# Tuning a nanobody against a DUF192 protein

The target was a DUF192 domain-containing protein from Syntrophothermus, possibly one domain of a longer chain. The starting nanobody sat against its N-terminal strands and the loop between them, reaching a strand near the C-terminus as well.

Target sequence: MLVINLTRNQVLAERAVYAGTFWSRFRGWMGKKTAEFGEALLLDPCRSVHTFWMRFPIDVVFVSADGLVVHVIEKMEPFRFSPVVRRAKLVIELPPGVVSRTGTRAGDRLMLQNSGGIFL

Starting nanobody: QVQLQESGGGLVQAGGSLRLSCAASGRTSSIVLTGWYRQAPGKERELVATILRNGNTYYADSVRGRFTIARDNAKNTVYLQMNSLNPEDTAVYYCNAATLRERGAGTVNYWGQGTQVTVSS

Folding the sequences together gives this model.
């Protein structure tokens, strides 16, 4: 699954994994040793994340139902809770530095695309 | 390296049509998406339309239903058909092609020089 920042013409991830179940959203990237650029985890529905038992910091992008970035956290350290972002429908977890590298910020428009077409 | 050449801009009356072209040369096989952006005086550059390598398209809300983006792979050219133009569409239109970085997230973006579109009332 591709995650694209249309506003900035940047690809955030090439290999995004969808986590739509309660257990997959809760588990997230817990225990994962590393995350490479090109990877992402899409938590849907989701308005808040945790980093307990994470082994590396992550970038976190909160997205509204219509694909608008509503909040961003860069380099969220392990063993933290995010705020609850009430306007968010889904959350994208990224390797640290992706937000900075792509210039992604609140107000940007995203597109999520899988092999079956546009997801968001 | 990718080079982009825009054409087709100009002056048109409100309600009229224009067709912009973006011809790509160089390492065109590495392009994953091509988009049209526009910038009016005093405003930030905004997305108009984009087309992905797989043919999927996206349009900004302000142009949906009036503009159509299409690609001719044989000519390495992306077109923007602009119908029902109004004065608010007046801007410099830029073509952008994005290529993936070899090692991770993000893209290398290539921009054309821009083409002026002016819509008179």
């Amino acid at each position: 699954m591709l995650v694209i920042n249309l506003t900035r013409n940047q690809v955030l991830a090439e290999r995004a994994v969808y986590a739509g179940t309660f257990w997959s959203r809760f588990r997230g990237w817990m225990g994962k040793k590393t995350a490479e650029f090109g990877e992402a985890l899409l938590l849907d529905p989701c308005r808040s994340v945790h980093t307990f038992w994470m082994r590396f910091p992550i970038d976190v992008v909160f997205v509204s139902a219509d694909g608008l970035v509503v909040h961003v956290i860069e380099k969220m350290e392990p063993f933290r809770f995010s705020p609850v972002v009430r306007r968010a429908k889904l959350v994208i977890e990224l390797p640290p530095g992706v937000v900075s590298r792509t210039g992604t910020r609140a107000g940007d428009r995203l597109m999520l695309q899988n092999s079956g077409g546009i997801f968001l | 390296q990718v080079q982009l050449q825009e054409s087709g801009g100009g002056l048109v009356q409100a309600g009229g049509s224009l067709r912009l072209s973006c011809a790509a040369s160089g390492r065109t096989s590495s392009i994953v998406l091509t988009g049209w952006y526009r910038q009016a005086p005093g405003k930030e550059r905004e997305l108009v339309a984009t087309i992905l390598r797989n043919g999927n398209t996206y349009y900004a809300d302000s142009v949906r239903g009036r503009f159509t983006i299409a690609r001719d792979n044989a000519k390495n050219t992306v077109y923007l058909q602009m119908n029902s133009l109004n004065p608010e569409d007046t801007a410099v239109y830029y073509c952008n092609a994005a290529t993936l970085r070899e090692r991770g997230a993000g893209t290398v973006n290539y921009w054309g020089q821009g083409t002026q579109v002016t819509v008179s009332s």

All structures and binding effects described here were computed, not measured. Numbering is sequential along each chain, with no antibody scheme.

At the outset, the nanobody's framework and CDR2 surrounded target Leu6, and CDR2 also covered target Ile4, Met111 and Gln113. CDR3 hydrogen-bonded along target Asn9 to Val11. Each mutant was built on the best nanobody so far, the working design, and compared with it.

## Mutant 1

Ser29 to Arg, Ala105 to Pro and Thr107 to Ser together raised the predicted affinity, and this became the working design.

In CDR3, Pro105 kept alanine's packing on target Phe37 and Val98. Having no backbone NH, it packed against target Arg101 where alanine had made a hydrogen bond. Ser107 retained threonine's hydrogen bonds and added one to the backbone of target Val11, while neighbouring Gly106 lost its bond there. Position 29, in CDR1, had no steady contact either way. Proline may have stiffened the loop usefully, but no mutation was tested alone.

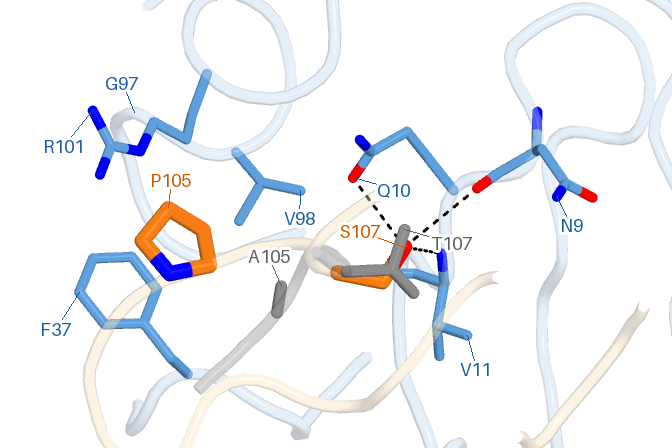
Ala105 to Pro and Thr107 to Ser near target Asn9, Gln10, Val11 and Phe37, with old side chains gray, new ones orange and target residues blue. Each close-up shows one of several predicted models, with close polar atoms joined by dashes; the description keeps to bonds found in a majority of the models.

## Mutant 2

Val32 to Glu, Leu33 to Ser and Ser107 to Ala were predicted to reduce affinity sharply, and were dropped.

The mutant could not be placed reliably on the target, so only the old contacts offer clues. In CDR1, Val32 had grazed target Val11 and Leu33 had rested on target Asn9; both became polar. Ala107 lacked the hydroxyl that serine had offered to target Asn9 through Val11.

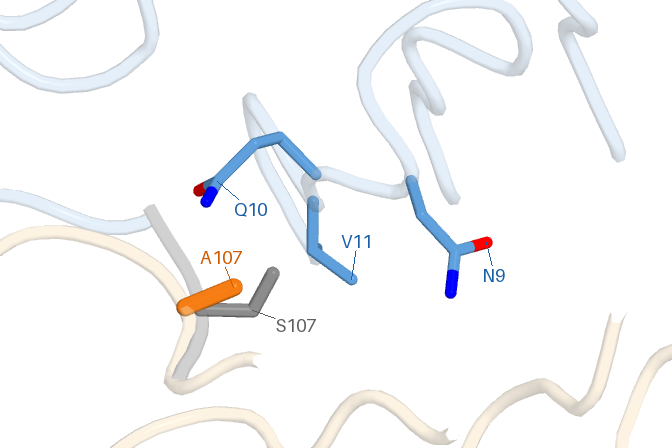
Ser107 to Ala, laid onto the earlier pose beside target Asn9, Gln10 and Val11.

## Mutant 3

Compared with the working design, the nanobody carrying Thr34 to Val, Arg53 to Ser and Asn54 to Asp showed little change in predicted affinity, and was not kept.

The pose shifted. Val34 and Ser53, at positions previously without steady contacts, both met target Phe119. In CDR2, Ser53 took over the hydrogen bond to target Gln113 from position 54, where aspartate now simply packed. Meanwhile Asn56 left target Ile118, and Pro105 left target Val98 and Arg101, so gains and losses may have cancelled.

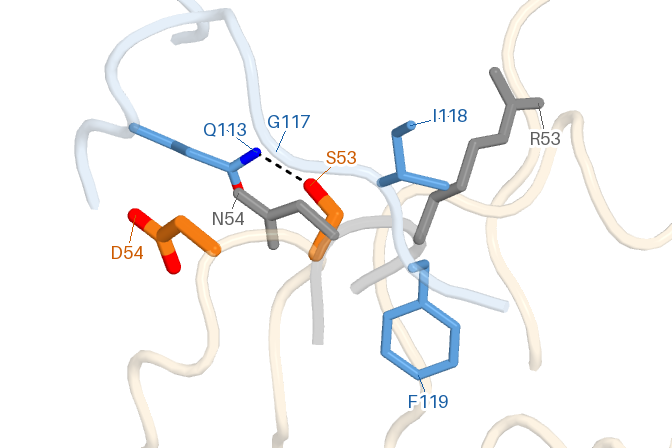
Arg53 to Ser and Asn54 to Asp near target Gln113, Ile118 and Phe119.

## Mutant 4

With Asn54 to Asp, Asn56 to Ser and Ala98 to Leu, predicted binding stayed about the same, and the working design stood.

In CDR3, Leu98 spread over target Asn9, Gln10 and Val11, where alanine had only brushed Asn9. The pose moved, bringing Val32 and Leu100 onto target Leu2. However, Asp54 lacked the hydrogen bond to target Gln113, Ser56 gave up target Ile118, and Asn96 lost its packing on target Asn9. This looked like another even trade.

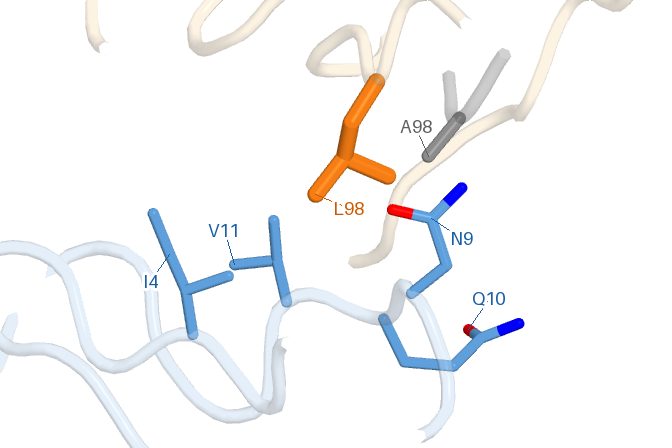
Ala98 to Leu beside target Ile4, Asn9, Gln10 and Val11.

## Mutant 5

Arg53 to Ser, Asn54 to Asp and Ala98 to Val increased the computed affinity, and all were carried forward.

Ser53 again bonded to target Gln113 and touched target Phe119, with Asp54 packed on Gln113. Val98 settled against target Asn9. As the pose shifted, Val32 and Leu100 reached target Leu2 and the Gly106 backbone bonded to target Glu14, although Thr50, Asn56 and Pro105 each lost a contact. The same CDR2 pair had been neutral alongside Val34, so the benefit may have come from combining it with a modestly larger side chain at position 98.

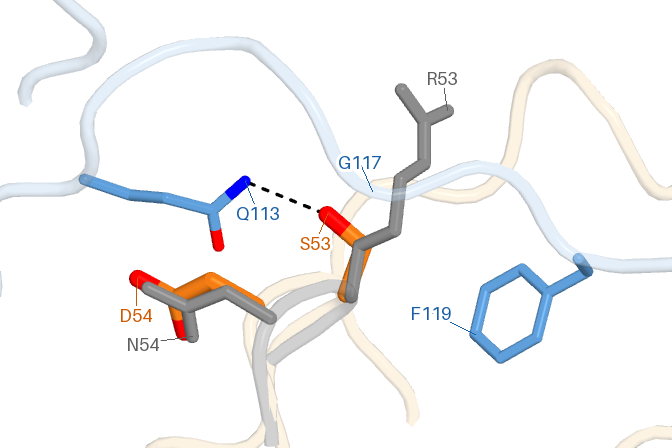
Arg53 to Ser and Asn54 to Asp near target Gln113 and Phe119, with the old binder laid onto the new pose.

## Mutant 6

Ser53 to Asn and Tyr58 to Gly proved strongly affinity-reducing in the prediction and were discarded.

No dependable pose emerged. Tyr58, in CDR2, had packed on target Leu6 and Arg109 and hydrogen-bonded to that arginine, and glycine could do neither job. The longer Asn53 may also have fitted poorly against target Gln113.

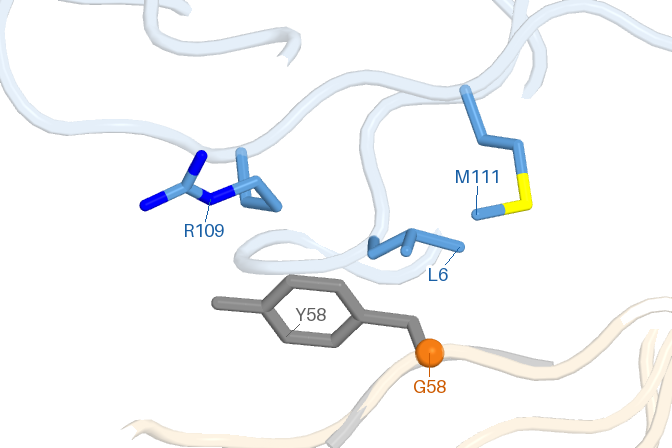
Tyr58 to Gly, laid onto the earlier pose near target Leu6, Arg109 and Met111.

## Mutant 7

The nanobody with Arg29 to Ser and Ile31 to Leu had about the same predicted affinity as the working design, which stayed in place.

Both CDR1 residues were peripheral: Arg29 had skimmed target Phe119 and Leu120, and Ile31 had skimmed Phe119. Neither replacement made a steady contact, and Val32 took over from Leu33 on target Ile4. Arg29 therefore seemed to contribute little here.

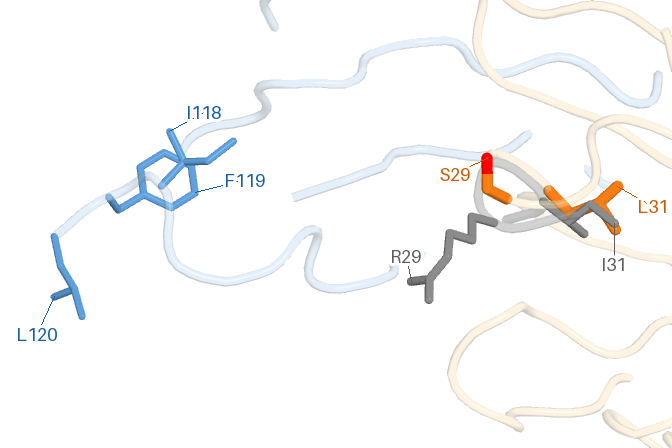
Arg29 to Ser and Ile31 to Leu near target Ile118, Phe119 and Leu120.

## Mutant 8

Introducing Ile31 to Leu, Val32 to Tyr and Asn109 to Ala severely compromised predicted binding, and the mutant was set aside.

Its position on the target was uncertain. Leu31 had just been tolerated, which pointed toward the other mutations. Tyrosine may have been too bulky where Val32 met target Leu2. In CDR3, Ala109 lacked the amide with which asparagine had bonded to the backbone of target Asn9.

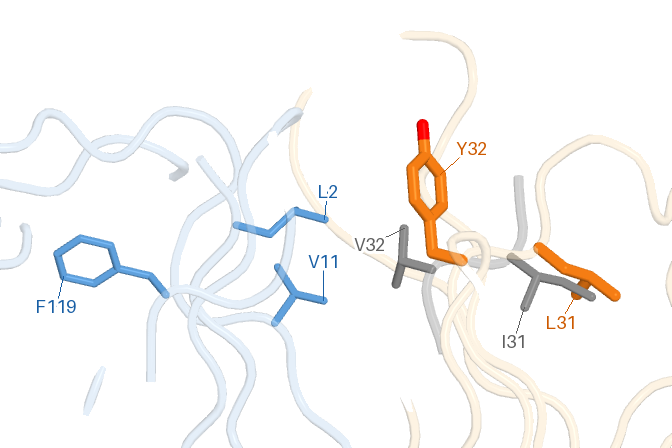
Val32 to Tyr and Ile31 to Leu near target Leu2, Val11 and Phe119.

## Mutant 9

Thr50 to Glu, Leu52 to Arg and Ser107 to Pro lowered the predicted affinity steeply and were not retained.

No convincing complex was obtained. In CDR2, Leu52 had lain across target Ile4, Met111 and Gln113, with Thr50 just reaching target Leu6, so these mutations put charges against a largely hydrophobic surface. Pro107 also removed the hydroxyl that had bonded to the backbone of target Val11.

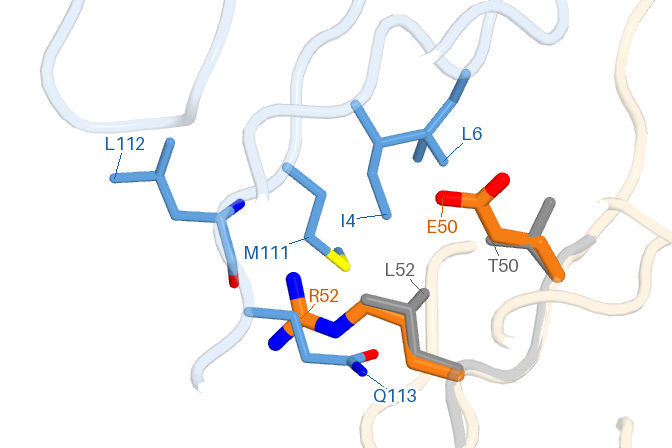
Leu52 to Arg and Thr50 to Glu, laid onto the earlier pose near target Ile4, Leu6, Met111 and Gln113.

## Mutant 10

Arg29 to Phe, Tyr58 to Asp and Ser107 to Tyr came out as heavily affinity-reducing in the model, leaving the working design unchanged.

The pose was again unresolved. Position 29 was marginal, making the other sites likelier causes. Asp58 might have complemented the charge of target Arg109, but had no ring to cover target Leu6. Tyr107 put a large ring where a small serine had nestled against target Val11.

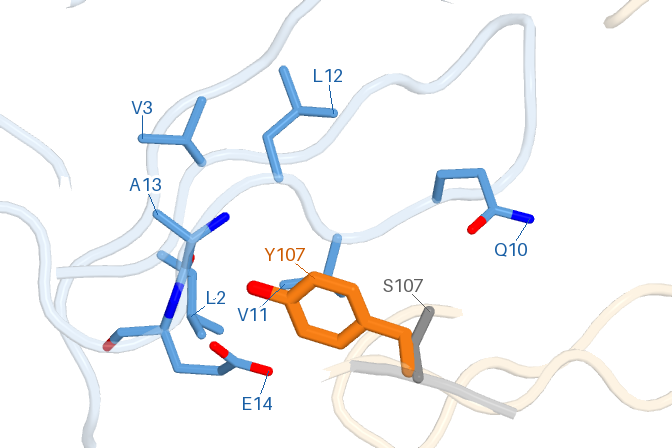
Ser107 to Tyr, laid onto the earlier pose beside target Gln10 through Glu14.

## Mutant 11

Against the working design, Val32 to Arg, Leu52 to Phe and Asn109 to Pro brought a large predicted loss of affinity, and none was kept.

Without a trustworthy pose, the causes could only be inferred. Arg32 placed a long, charged side chain by target Leu2. Phe52 stayed hydrophobic but may have been the wrong shape for target Ile4 and Met111. Pro109 could not reproduce asparagine's hydrogen bond to target Asn9.

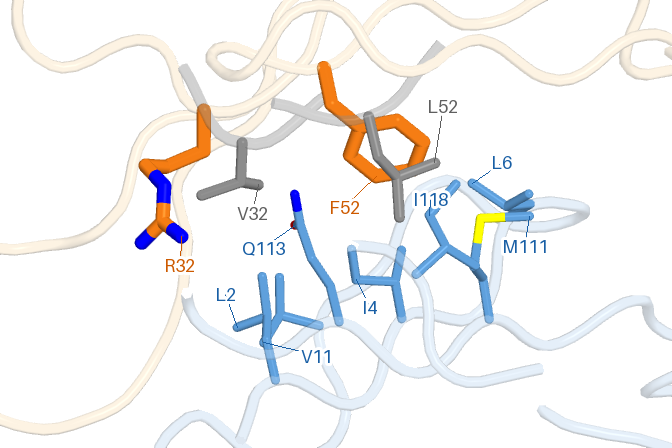
Leu52 to Phe and Val32 to Arg near target Leu2, Ile4, Met111 and Gln113.

## Mutant 12

With Leu33 to Glu, Pro105 to Tyr and Gly106 to Asn, binding was expected to be much weaker, so the working design remained.

Tyr105 actually made more contacts than proline, bonding to the backbone of target Val11 and Leu12 and packing from there to Phe37 and Arg101. But Asn106 lost glycine's backbone bond to target Glu14, and Leu100 left target Leu2. Position 33 exchanged leucine on target Ile4 for a carboxylate against target Leu6, a probably costly pairing.

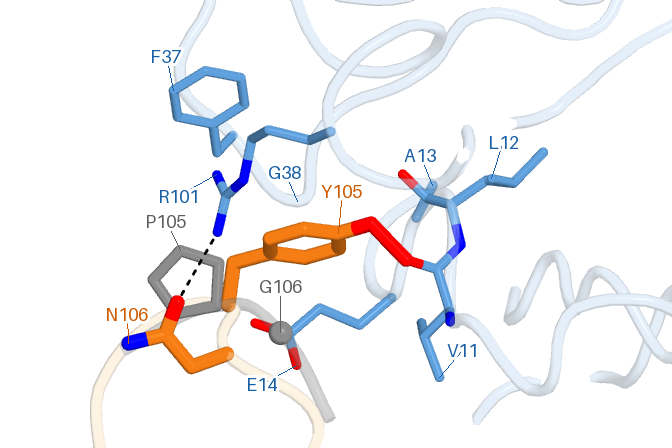
Pro105 to Tyr and Gly106 to Asn near target Val11, Leu12, Glu14, Phe37 and Arg101.

## Mutant 13

Pro105 to Ser and Gly106 to Ser decreased the computed affinity and were dropped.

Ser105 still touched target Phe37, but Ser106 lost the backbone bond to target Glu14 and found nothing steady in exchange. Proline restricts a backbone, while glycine permits angles that other residues resist, so the pair may have set this CDR3 turn in a way serines could not.

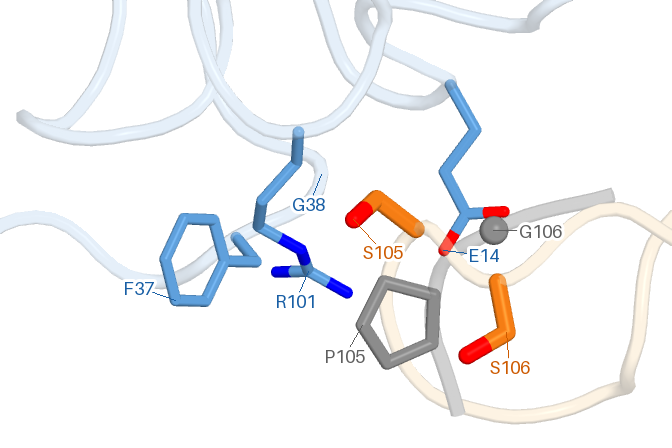
Pro105 to Ser and Gly106 to Ser near target Glu14, Phe37 and Arg101.

## Mutant 14

Arg29 to Ser, Tyr58 to Phe and Ser107 to Glu were predicted to be strongly affinity-reducing, and were not adopted.

The model gave no reliable placement. Ser29 had been tolerated earlier. Phe58 kept the ring but lacked the hydroxyl for bonding to target Arg109, while Glu107 brought length and charge against target Val11. Either could have accounted for the loss.

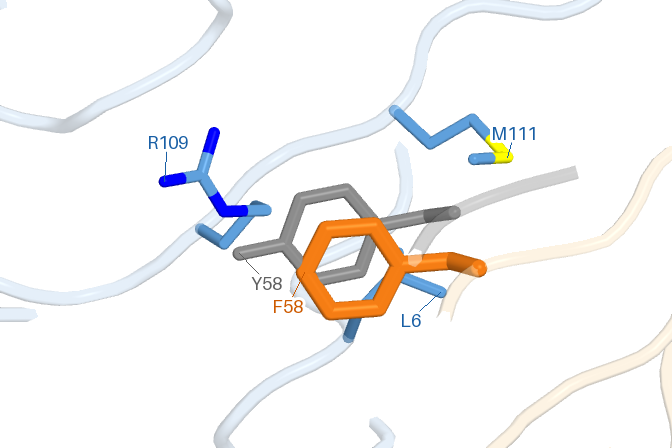
Tyr58 to Phe near target Leu6, Arg109 and Met111.

## Mutant 15

The nanobody carrying Asp54 to Tyr and Pro105 to Val had lower predicted affinity than the working design and did not replace it.

Tyr54 extended beyond target Gln113 to Asn114 and Ser115, and Val105 beyond target Phe37 to Val98 and Arg101. In the shifted pose, Ser107 regained bonds to target Asn9 and Gln10. However, Leu100 left target Leu2 and Gly106 lost target Glu14, which may have mattered more than the added contacts.

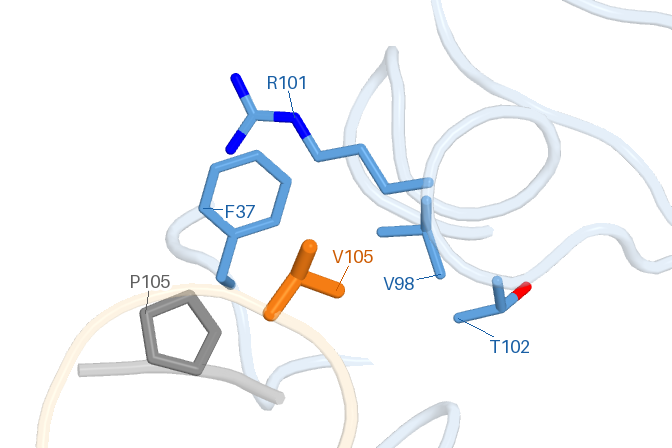
Pro105 to Val near target Phe37, Val98 and Arg101, with the old binder laid onto the new pose.

## Mutant 16

Making Leu100 to Met and Pro105 to Thr weakened predicted binding, and the working design was retained.

In CDR3, Met100 kept leucine's contacts with target Val11 and Glu14 but missed target Leu2. Thr105 moved from target Phe37 to Glu14, and Ser107 lost its bond to the backbone of target Val11. The loop appeared to have loosened its hold on the hydrophobic residues.

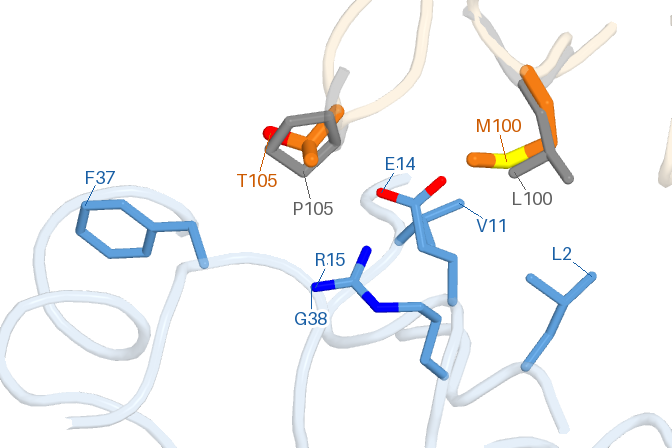
Leu100 to Met and Pro105 to Thr near target Leu2, Val11, Glu14 and Phe37.

## Mutant 17

Val32 to Met, Thr57 to Ile and Ser107 to Phe cut the predicted affinity drastically and were discarded.

No pose could be assigned with confidence. Thr57, in CDR2, had only grazed target Met111. More suspect were the longer Met32 by target Leu2 and Phe107, which was bulky and had no hydroxyl for the backbone of target Val11.

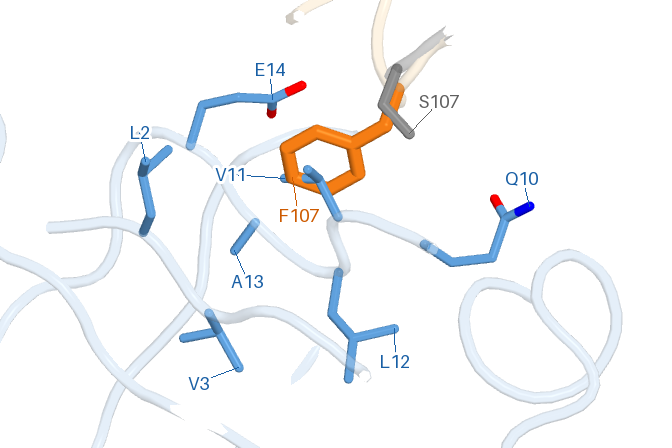
Ser107 to Phe, laid onto the earlier pose beside target Gln10 through Glu14.

## Mutant 18

Leu33 to Ala and Thr57 to Tyr were affinity-enhancing in the prediction, and this became the working design.

Ala33 gave up leucine's packing on target Ile4, and Tyr57 only brushed target Met111, as threonine had. Thr50 regained its packing on target Leu6. A smaller residue at 33 may have let the surfaces settle, but the contacts did not clearly explain the gain.

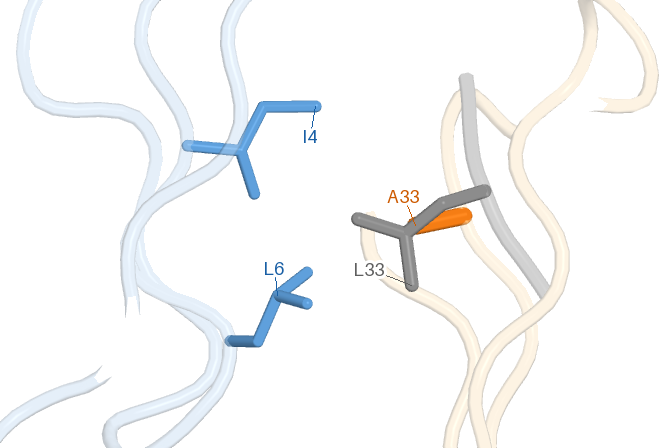
Leu33 to Ala near target Ile4 and Leu6.

## The resulting nanobody

Mutant 18 was the best overall, with a confidently modelled interface and far stronger predicted binding than the start. It carried Ser29 to Arg, Leu33 to Ala, Arg53 to Ser, Asn54 to Asp, Thr57 to Tyr, Ala98 to Val, Ala105 to Pro and Thr107 to Ser.

Final sequence: QVQLQESGGGLVQAGGSLRLSCAASGRTRSIVATGWYRQAPGKERELVATILSDGNYYYADSVRGRFTIARDNAKNTVYLQMNSLNPEDTAVYYCNAVTLRERGPGSVNYWGQGTQVTVSS

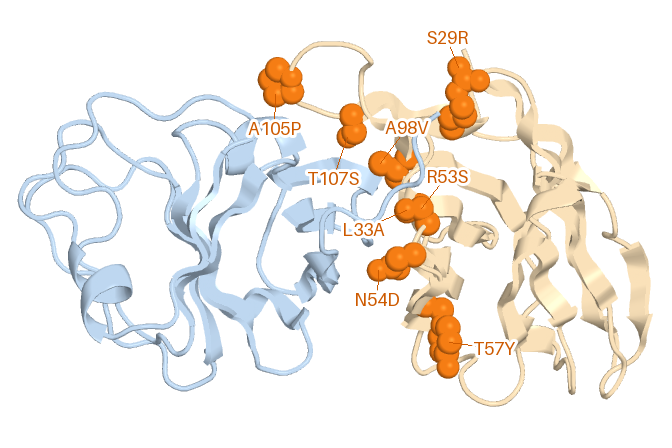
The whole final complex, with the target pale blue, the binder pale orange and side chains that differ from the start as orange spheres.

## What this target wants

The predictions favored a binder that enclosed target Leu6 and Asn9. Leu47, Thr50 and Tyr58 covered the leucine, with Tyr58 also bonding to target Arg109. Tyr37 and Asn109 hydrogen-bonded at target Asn9, while Asn96, Val98 and Trp111 packed around it.

On either side, the models preferred aliphatic residues: Val32 on target Leu2, Leu52 on target Met111 and Leu100 on target Val11. Small hydroxyl side chains suited position 53, facing target Gln113, and position 107, facing the backbone of target Val11. Pro105 and Gly106 were the favored turn against target Phe37 and Glu14.

The predictions argued against charge at binder positions 32, 33, 50 and 52, extra bulk at 32, 52 and 107, and replacing Tyr58 or Asn109. These preferences were inferred from combined mutations, so each remains tentative. Extra contacts alone did not ensure better predicted binding, particularly when CDR3 lost its hold on target Leu2 and Glu14.